# Design review: a helical minibinder against a DUF4864 protein

The starting design was an 82-residue minibinder, modelled with two helices lying across a DUF4864 domain-containing protein from Aliiroseovarius.

Target sequence: MRFPTSLLLAMALMLSPAYAQEQSIEDVISSQIDAFGAQDADKAFSYASPTIQSLFGTPEAFGMMVQNGYPMVQNPAELEYVDQITNGSYTLQRLRIQDQSGQDHWFAYEMIVIDGDWRINGVYRIGPIGLSA

Starting binder sequence: SEEEVRELKEIIRQIPDALEIVERIIHDLRVLKHRVQEETGDQEAVSRIQEAIRDAKEVHKALIRLGLKVLYALRDAKAALQ

Binder helix 1 ran from Pro16, beside target Asn68 and Gly69, toward the target's strands, where binder Glu23, Ile26 and Arg30 gathered around target Tyr124. Helix 2 laid Ile64, Leu68 and Leu71 on a hydrophobic patch formed by target Leu55, Phe56, Ala61, Met64 and Met65, all in helices.

Every structure here was predicted, and every effect on binding was a computational judgment of the modelled interface rather than a measurement. Each candidate carried one substitution and was compared with the template, the best design up to that point.

## Helix 1 against the target's helices and strands

The first candidate changed binder proline 16 to phenylalanine. The proline had rested against target Asn68 and Gly69. Predicted binding was stronger, and this candidate became the template. Phe16 kept both neighbors and also reached target Met65, so the ring probably extended the cover over the hydrophobic patch. Removing a proline may also have steadied the helix, an effect this candidate could not separate from the added packing.

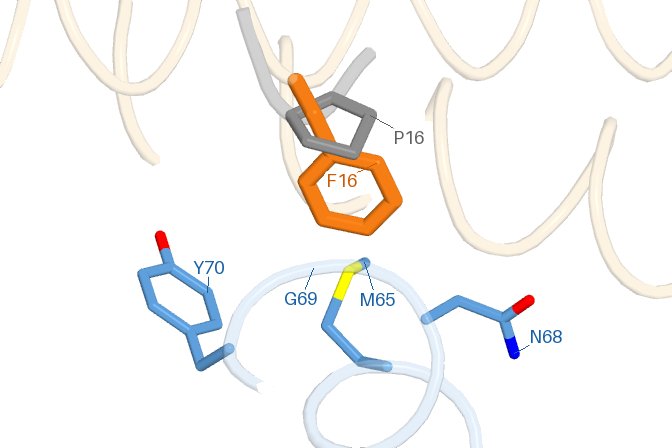
Proline 16 (gray) to phenylalanine (orange), with target Met65, Asn68, Gly69 and Tyr70 in blue. Each close-up shows one of several predicted models, with close polar atoms joined by dashes; the text goes by what most predictions agree on, which may be fewer bonds.

Next came histidine 27 to tyrosine, at a binder position that touched target Arg94 and Ile126. The substitution was predicted to be neutral and was not kept. Tyr27 added packing with target Leu92 and Ala108 and a hydrogen bond to Arg94, while binder His60 lost contact with target Tyr124. The gains and the loss may have offset each other.

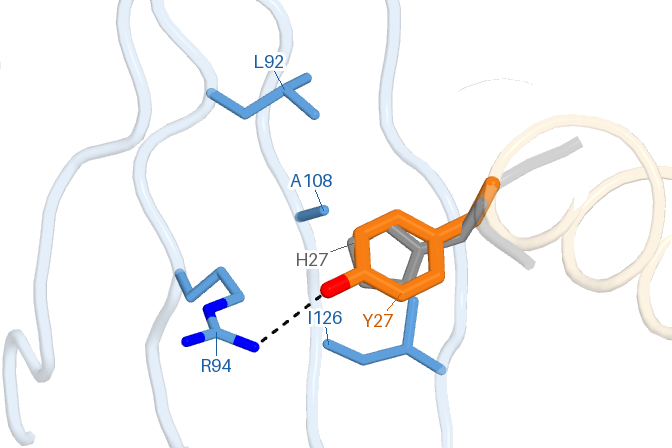
Histidine 27 to tyrosine, with target Leu92, Arg94, Ala108 and Ile126.

## Helix 2 and the periphery

Binder arginine 75, which formed a salt bridge with target Glu60, was changed to lysine. Predicted binding was unchanged, so the arginine stayed. Lysine made the same bridge, as might be expected of another long, positive side chain.

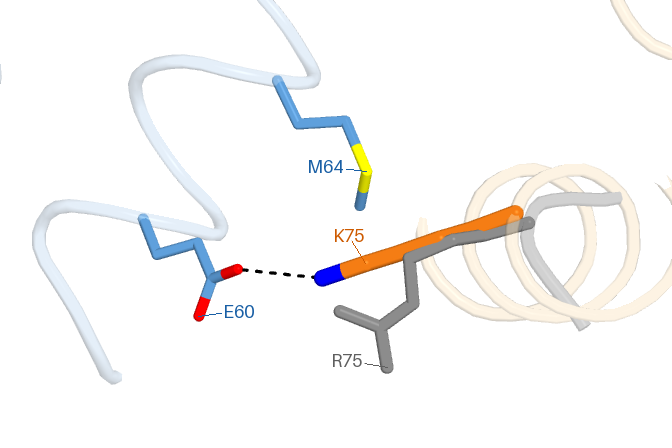
Arginine 75 to lysine, beside target Glu60 and Met64.

Glutamine 37 to glutamate altered a helix 1 residue with no consistent partner on the target. The calculation showed no preference, and the template stood. Glu37 found no partner either, which probably explains why the added charge mattered little.

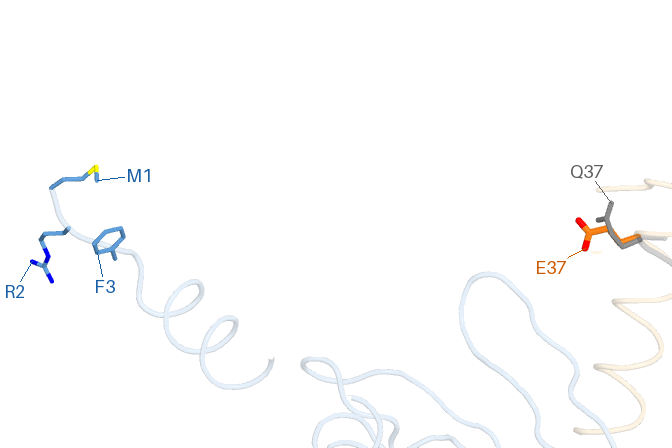
Glutamine 37 to glutamate, with target Met1, Arg2 and Phe3.

Leucine 68 to valine shortened a binder side chain seated against target Phe56, Ala61 and Met65. This was predicted to be neutral and was set aside. Valine retained Ala61 and Met65 but no longer reached Phe56, suggesting that a smaller aliphatic group covered the patch adequately.

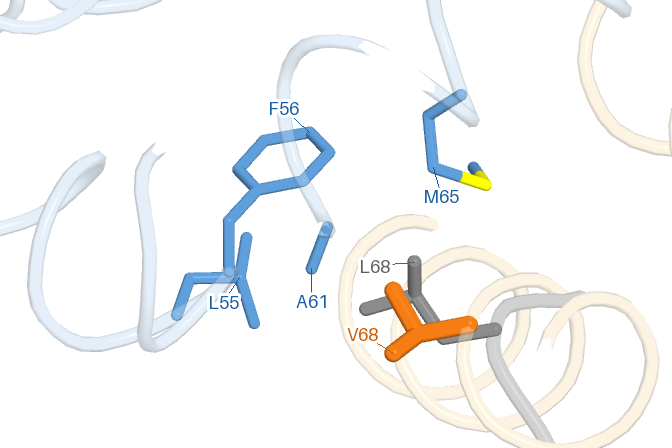
Leucine 68 to valine, with target Leu55, Phe56, Ala61 and Met65.

Leucine 68 to phenylalanine put a larger side chain among the same target residues. The calculation strongly disfavored it, and leucine remained. The ring touched Phe56 and Met65 but lost Ala61. Since valine was tolerated, the likely problem was shape: a broad, rigid ring may have kept helix 2 from settling against the target.

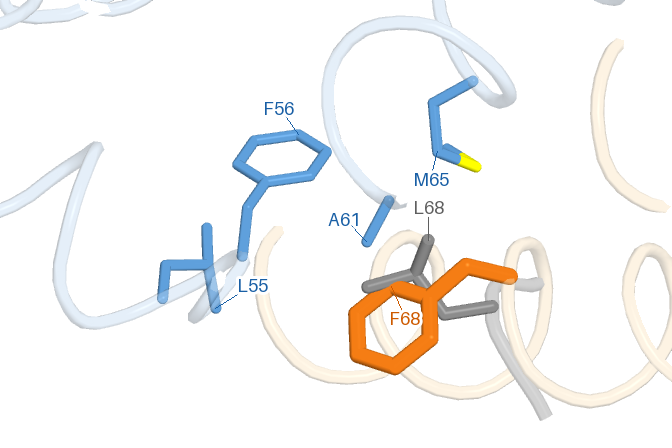
Leucine 68 to phenylalanine, with target Leu55, Phe56, Ala61 and Met65.

In the loop between the binder's helices, glycine 41 to serine changed a residue with no lasting target contact. Predicted binding held level, and the serine was not adopted. It too stayed clear of the target, and the loop apparently accommodated a small side chain.

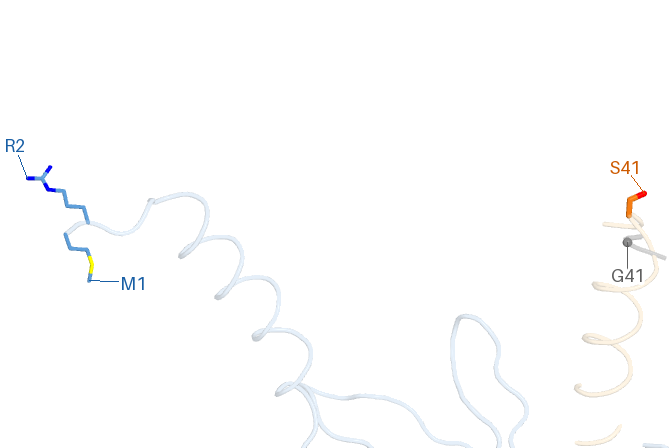
Glycine 41 to serine, with target Met1 and Arg2.

## Target Tyr124 and the binder's loop

Binder isoleucine 26, which lay against target Tyr124, was changed to leucine. The effect was predicted to be neutral, leaving the template as it was. Leu26 preserved the contact, consistent with its similar size and hydrophobicity. Elsewhere, binder His27 gained a hydrogen bond to target Arg94 and binder His34 met target Ile85, without evident benefit.

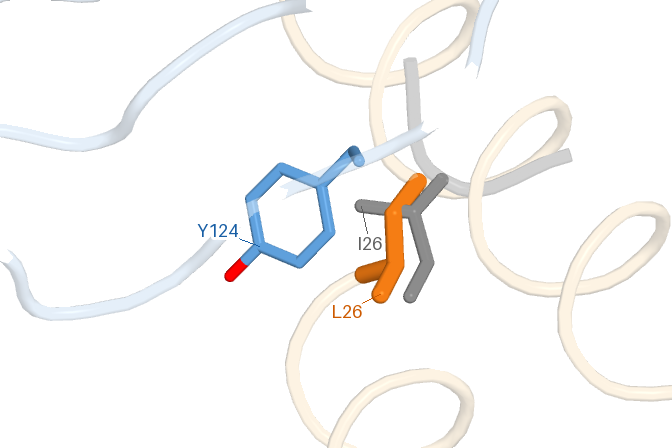
Isoleucine 26 to leucine, against target Tyr124.

Isoleucine 26 to tyrosine brought an aromatic ring to that same contact. This candidate was expected to be a much weaker binder and was dropped. Tyr26 still touched target Tyr124, so the contacts alone did not explain the result. Given that leucine was accepted, the site may lack room for the ring or a partner for its hydroxyl.

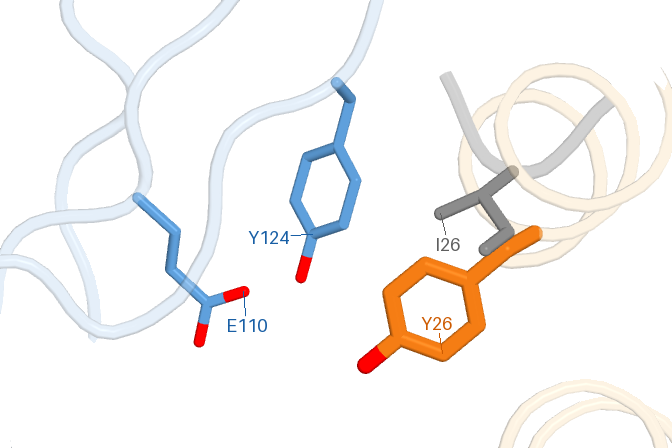
Isoleucine 26 to tyrosine, with target Glu110 and Tyr124.

Glycine 41 to alanine returned to the binder loop, outside the contact surface. The calculation neither favored nor disfavored it, and glycine was retained. Like serine, alanine made no steady target contact, suggesting that glycine's flexibility was not essential here.

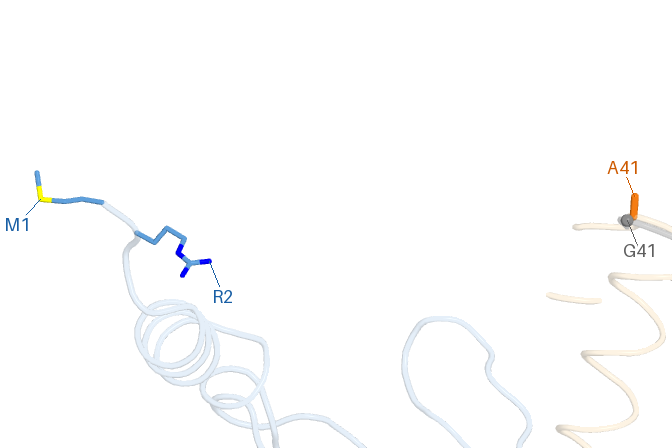
Glycine 41 to alanine, with target Met1 and Arg2.

## The rim around target Leu55

Arginine 65 to lysine replaced a binder residue that leaned on target Leu55. Predicted binding was unchanged, and the substitution was not carried forward. Lysine kept the contact, probably because either residue can offer a hydrocarbon stem to a leucine. The bond from binder His27 to target Arg94 also appeared.

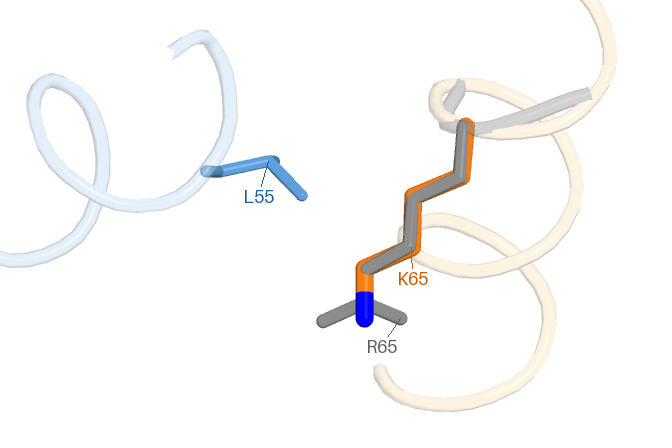
Arginine 65 to lysine, beside target Leu55.

Binder lysine 61, another neighbor of target Leu55, was changed to leucine. The result was predicted to be neutral, so lysine stayed. Leu61 touched Leu55, and binder His27 again bonded to target Arg94. However, binder Glu23 lost its packing against target Tyr70, and binder Lys57 lost its salt bridge with target Glu110. Any hydrophobic gain may have been small or cancelled by these shifts.

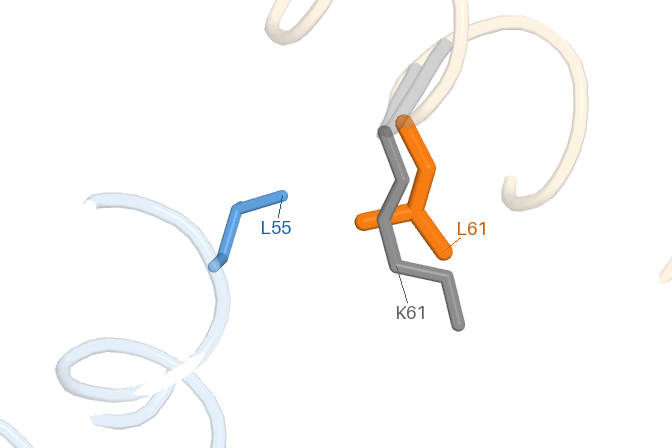
Lysine 61 to leucine, beside target Leu55.

## Polar positions along helix 1

Glutamate 23 to lysine reversed a binder charge. The glutamate had packed against target Tyr70 and Tyr124 and formed hydrogen bonds with Tyr70 and the backbone of target Arg125. Predicted binding was sharply reduced, and the template kept glutamate. Lys23 still bonded to Tyr70 and touched Tyr124, but its backbone bond moved to target Val123, and binder His60 lost Tyr124.

A carboxylate can accept a hydrogen bond from a backbone amide, whereas lysine's charged amine can only donate. The site therefore seemed to need an acceptor, and a positive charge near target Arg125 may have added to the cost.

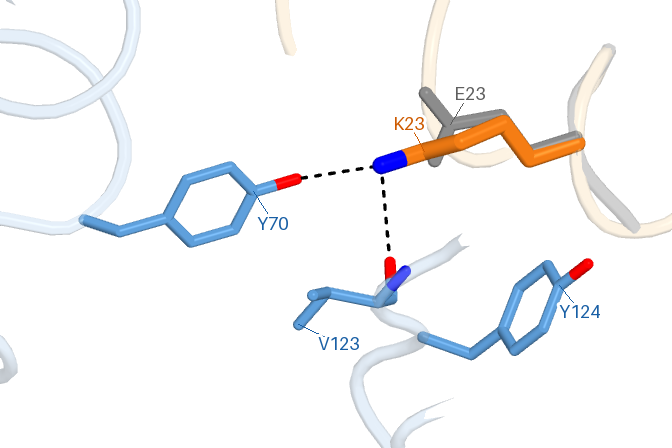
Glutamate 23 to lysine, with the old binder laid onto the new pose and target Tyr70, Val123 and Tyr124 drawn.

Glutamate 20 to tyrosine replaced a binder residue that lay along target Arg125 and formed a salt bridge with it. The calculation rated the two designs about equally, and the template was retained. Tyr20 kept the packing without the bridge, while binder His27 bonded to target Arg94. The ring may have compensated, or the bridge may have contributed little.

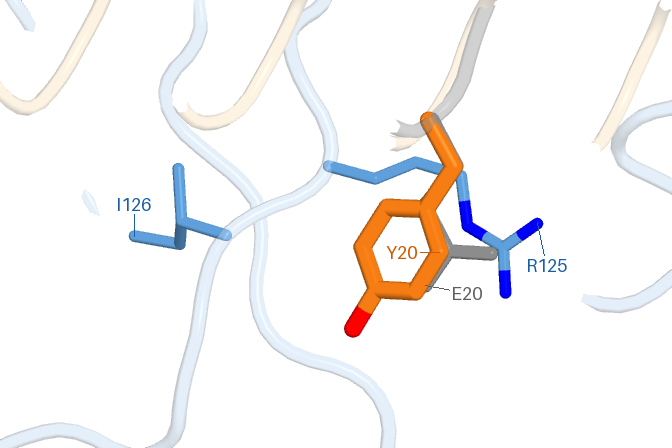
Glutamate 20 to tyrosine, with target Arg125 and Ile126.

Glutamine 37 to aspartate placed a short acid at a binder position with no regular target contact. It was predicted to be neutral and was not kept. Asp37 remained unengaged, as glutamate had, suggesting little role for this position in binding. The bond between binder His27 and target Arg94 recurred.

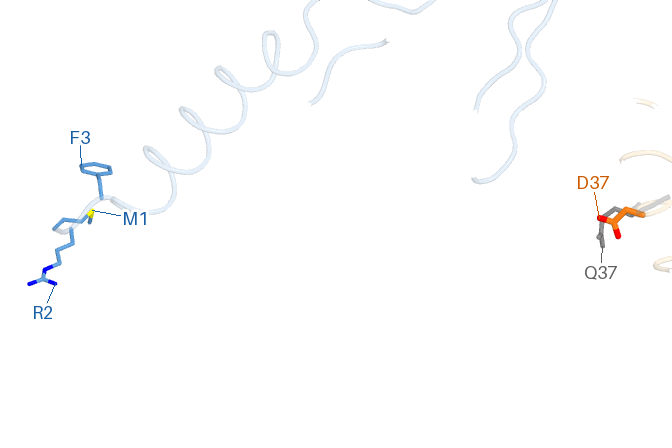
Glutamine 37 to aspartate, with target Met1, Arg2 and Phe3.

Binder arginine 30 was then changed to methionine. The arginine had packed against target Tyr90 and Leu92, with a hydrogen bond to Tyr90 and a salt bridge to target Glu110. The substitution was predicted to be beneficial, and the candidate became the template. Met30 gave up both polar bonds and nestled against Tyr90, Leu92 and Glu110. A flexible, nonpolar chain probably suited this partly hydrophobic surface and avoided the cost of stripping water from a charge.

Binder His27 also bonded to target Arg94, and binder His34 reached target Ile85. Both contacts had appeared in the neutral Leu26 candidate, so they were unlikely to explain the gain alone.

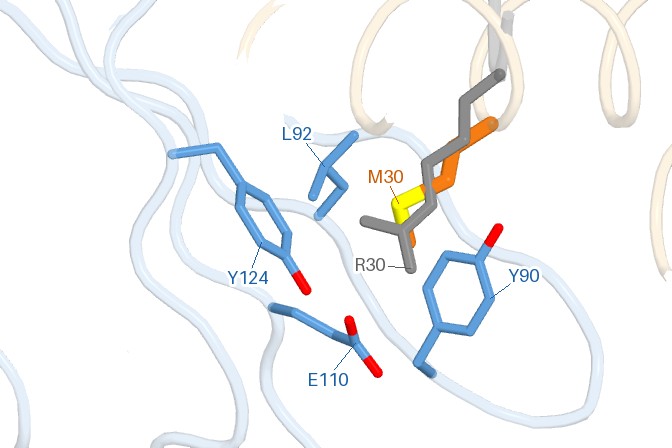
Arginine 30 to methionine, with target Tyr90, Leu92, Glu110 and Tyr124.

## Helix 2 over the target's helices

Arginine 75 to glutamate reversed the binder charge that paired with target Glu60. Predicted binding was about the same, and arginine was left in place. The salt bridge disappeared, and Glu75 only grazed target Met64. Together with the lysine result, this suggested that the bridge near the binder's end was dispensable.

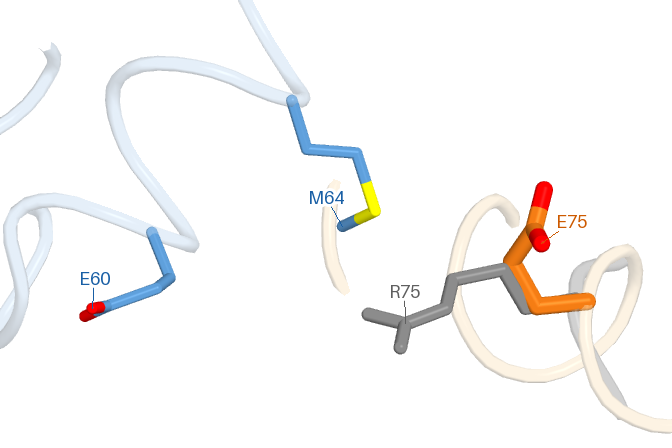
Arginine 75 to glutamate, with target Glu60 and Met64.

Isoleucine 64 to phenylalanine enlarged a binder residue resting on target Leu55, Phe56 and Met65. The substitution was predicted to be neutral and was not adopted. Phe64 kept those neighbors and added target Tyr70, while binder Met30 picked up target Tyr124. There appeared to be room for a ring here, although the wider contact brought no computed advantage.

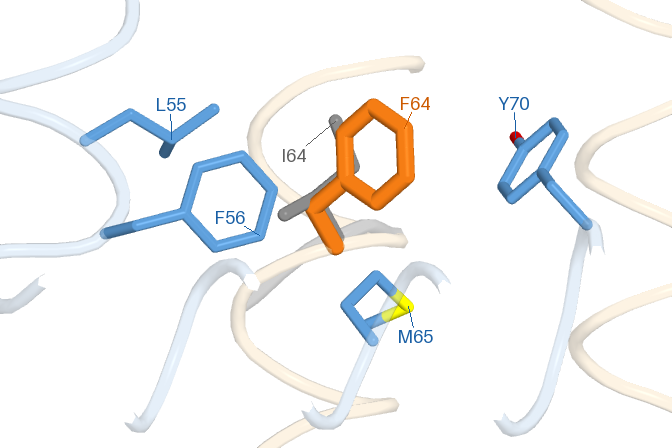
Isoleucine 64 to phenylalanine, with target Leu55, Phe56, Met65 and Tyr70.

## The whole interface

The best design combined proline 16 to phenylalanine with arginine 30 to methionine. Its predicted binding was much stronger than that of the starting design, and its interface was modelled with confidence.

Final binder sequence: SEEEVRELKEIIRQIFDALEIVERIIHDLMVLKHRVQEETGDQEAVSRIQEAIRDAKEVHKALIRLGLKVLYALRDAKAALQ

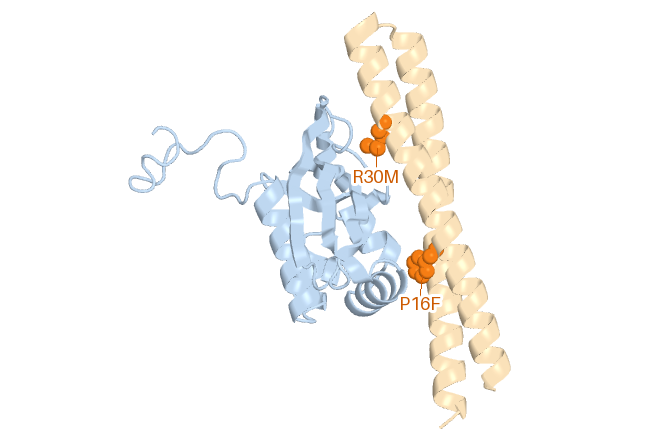
The final complex, with the target in pale blue, the binder in pale orange and the substituted side chains Phe16 and Met30 as orange spheres.

The predictions favored hydrophobic side chains toward both ends of helix 1's contact surface: phenylalanine at binder position 16, reaching target Met65, and methionine at 30, against target Tyr90 and Leu92. Between them, they favored keeping glutamate at 23, bonded to target Tyr70 and the Arg125 backbone, and isoleucine or leucine at 26, against target Tyr124. On helix 2, the target's hydrophobic patch accepted leucine or valine at binder position 68 and isoleucine or phenylalanine at 64.

The substitutions tried at binder positions 20, 27, 37, 41, 61, 65 and 75 made little predicted difference, and neither extra contacts nor salt bridges reliably signalled a gain. The choices to avoid were lysine at 23, tyrosine at 26 and phenylalanine at 68. Overall, the calculation favored nonpolar packing sized to each site, arranged around a preserved hydrogen bond acceptor at position 23.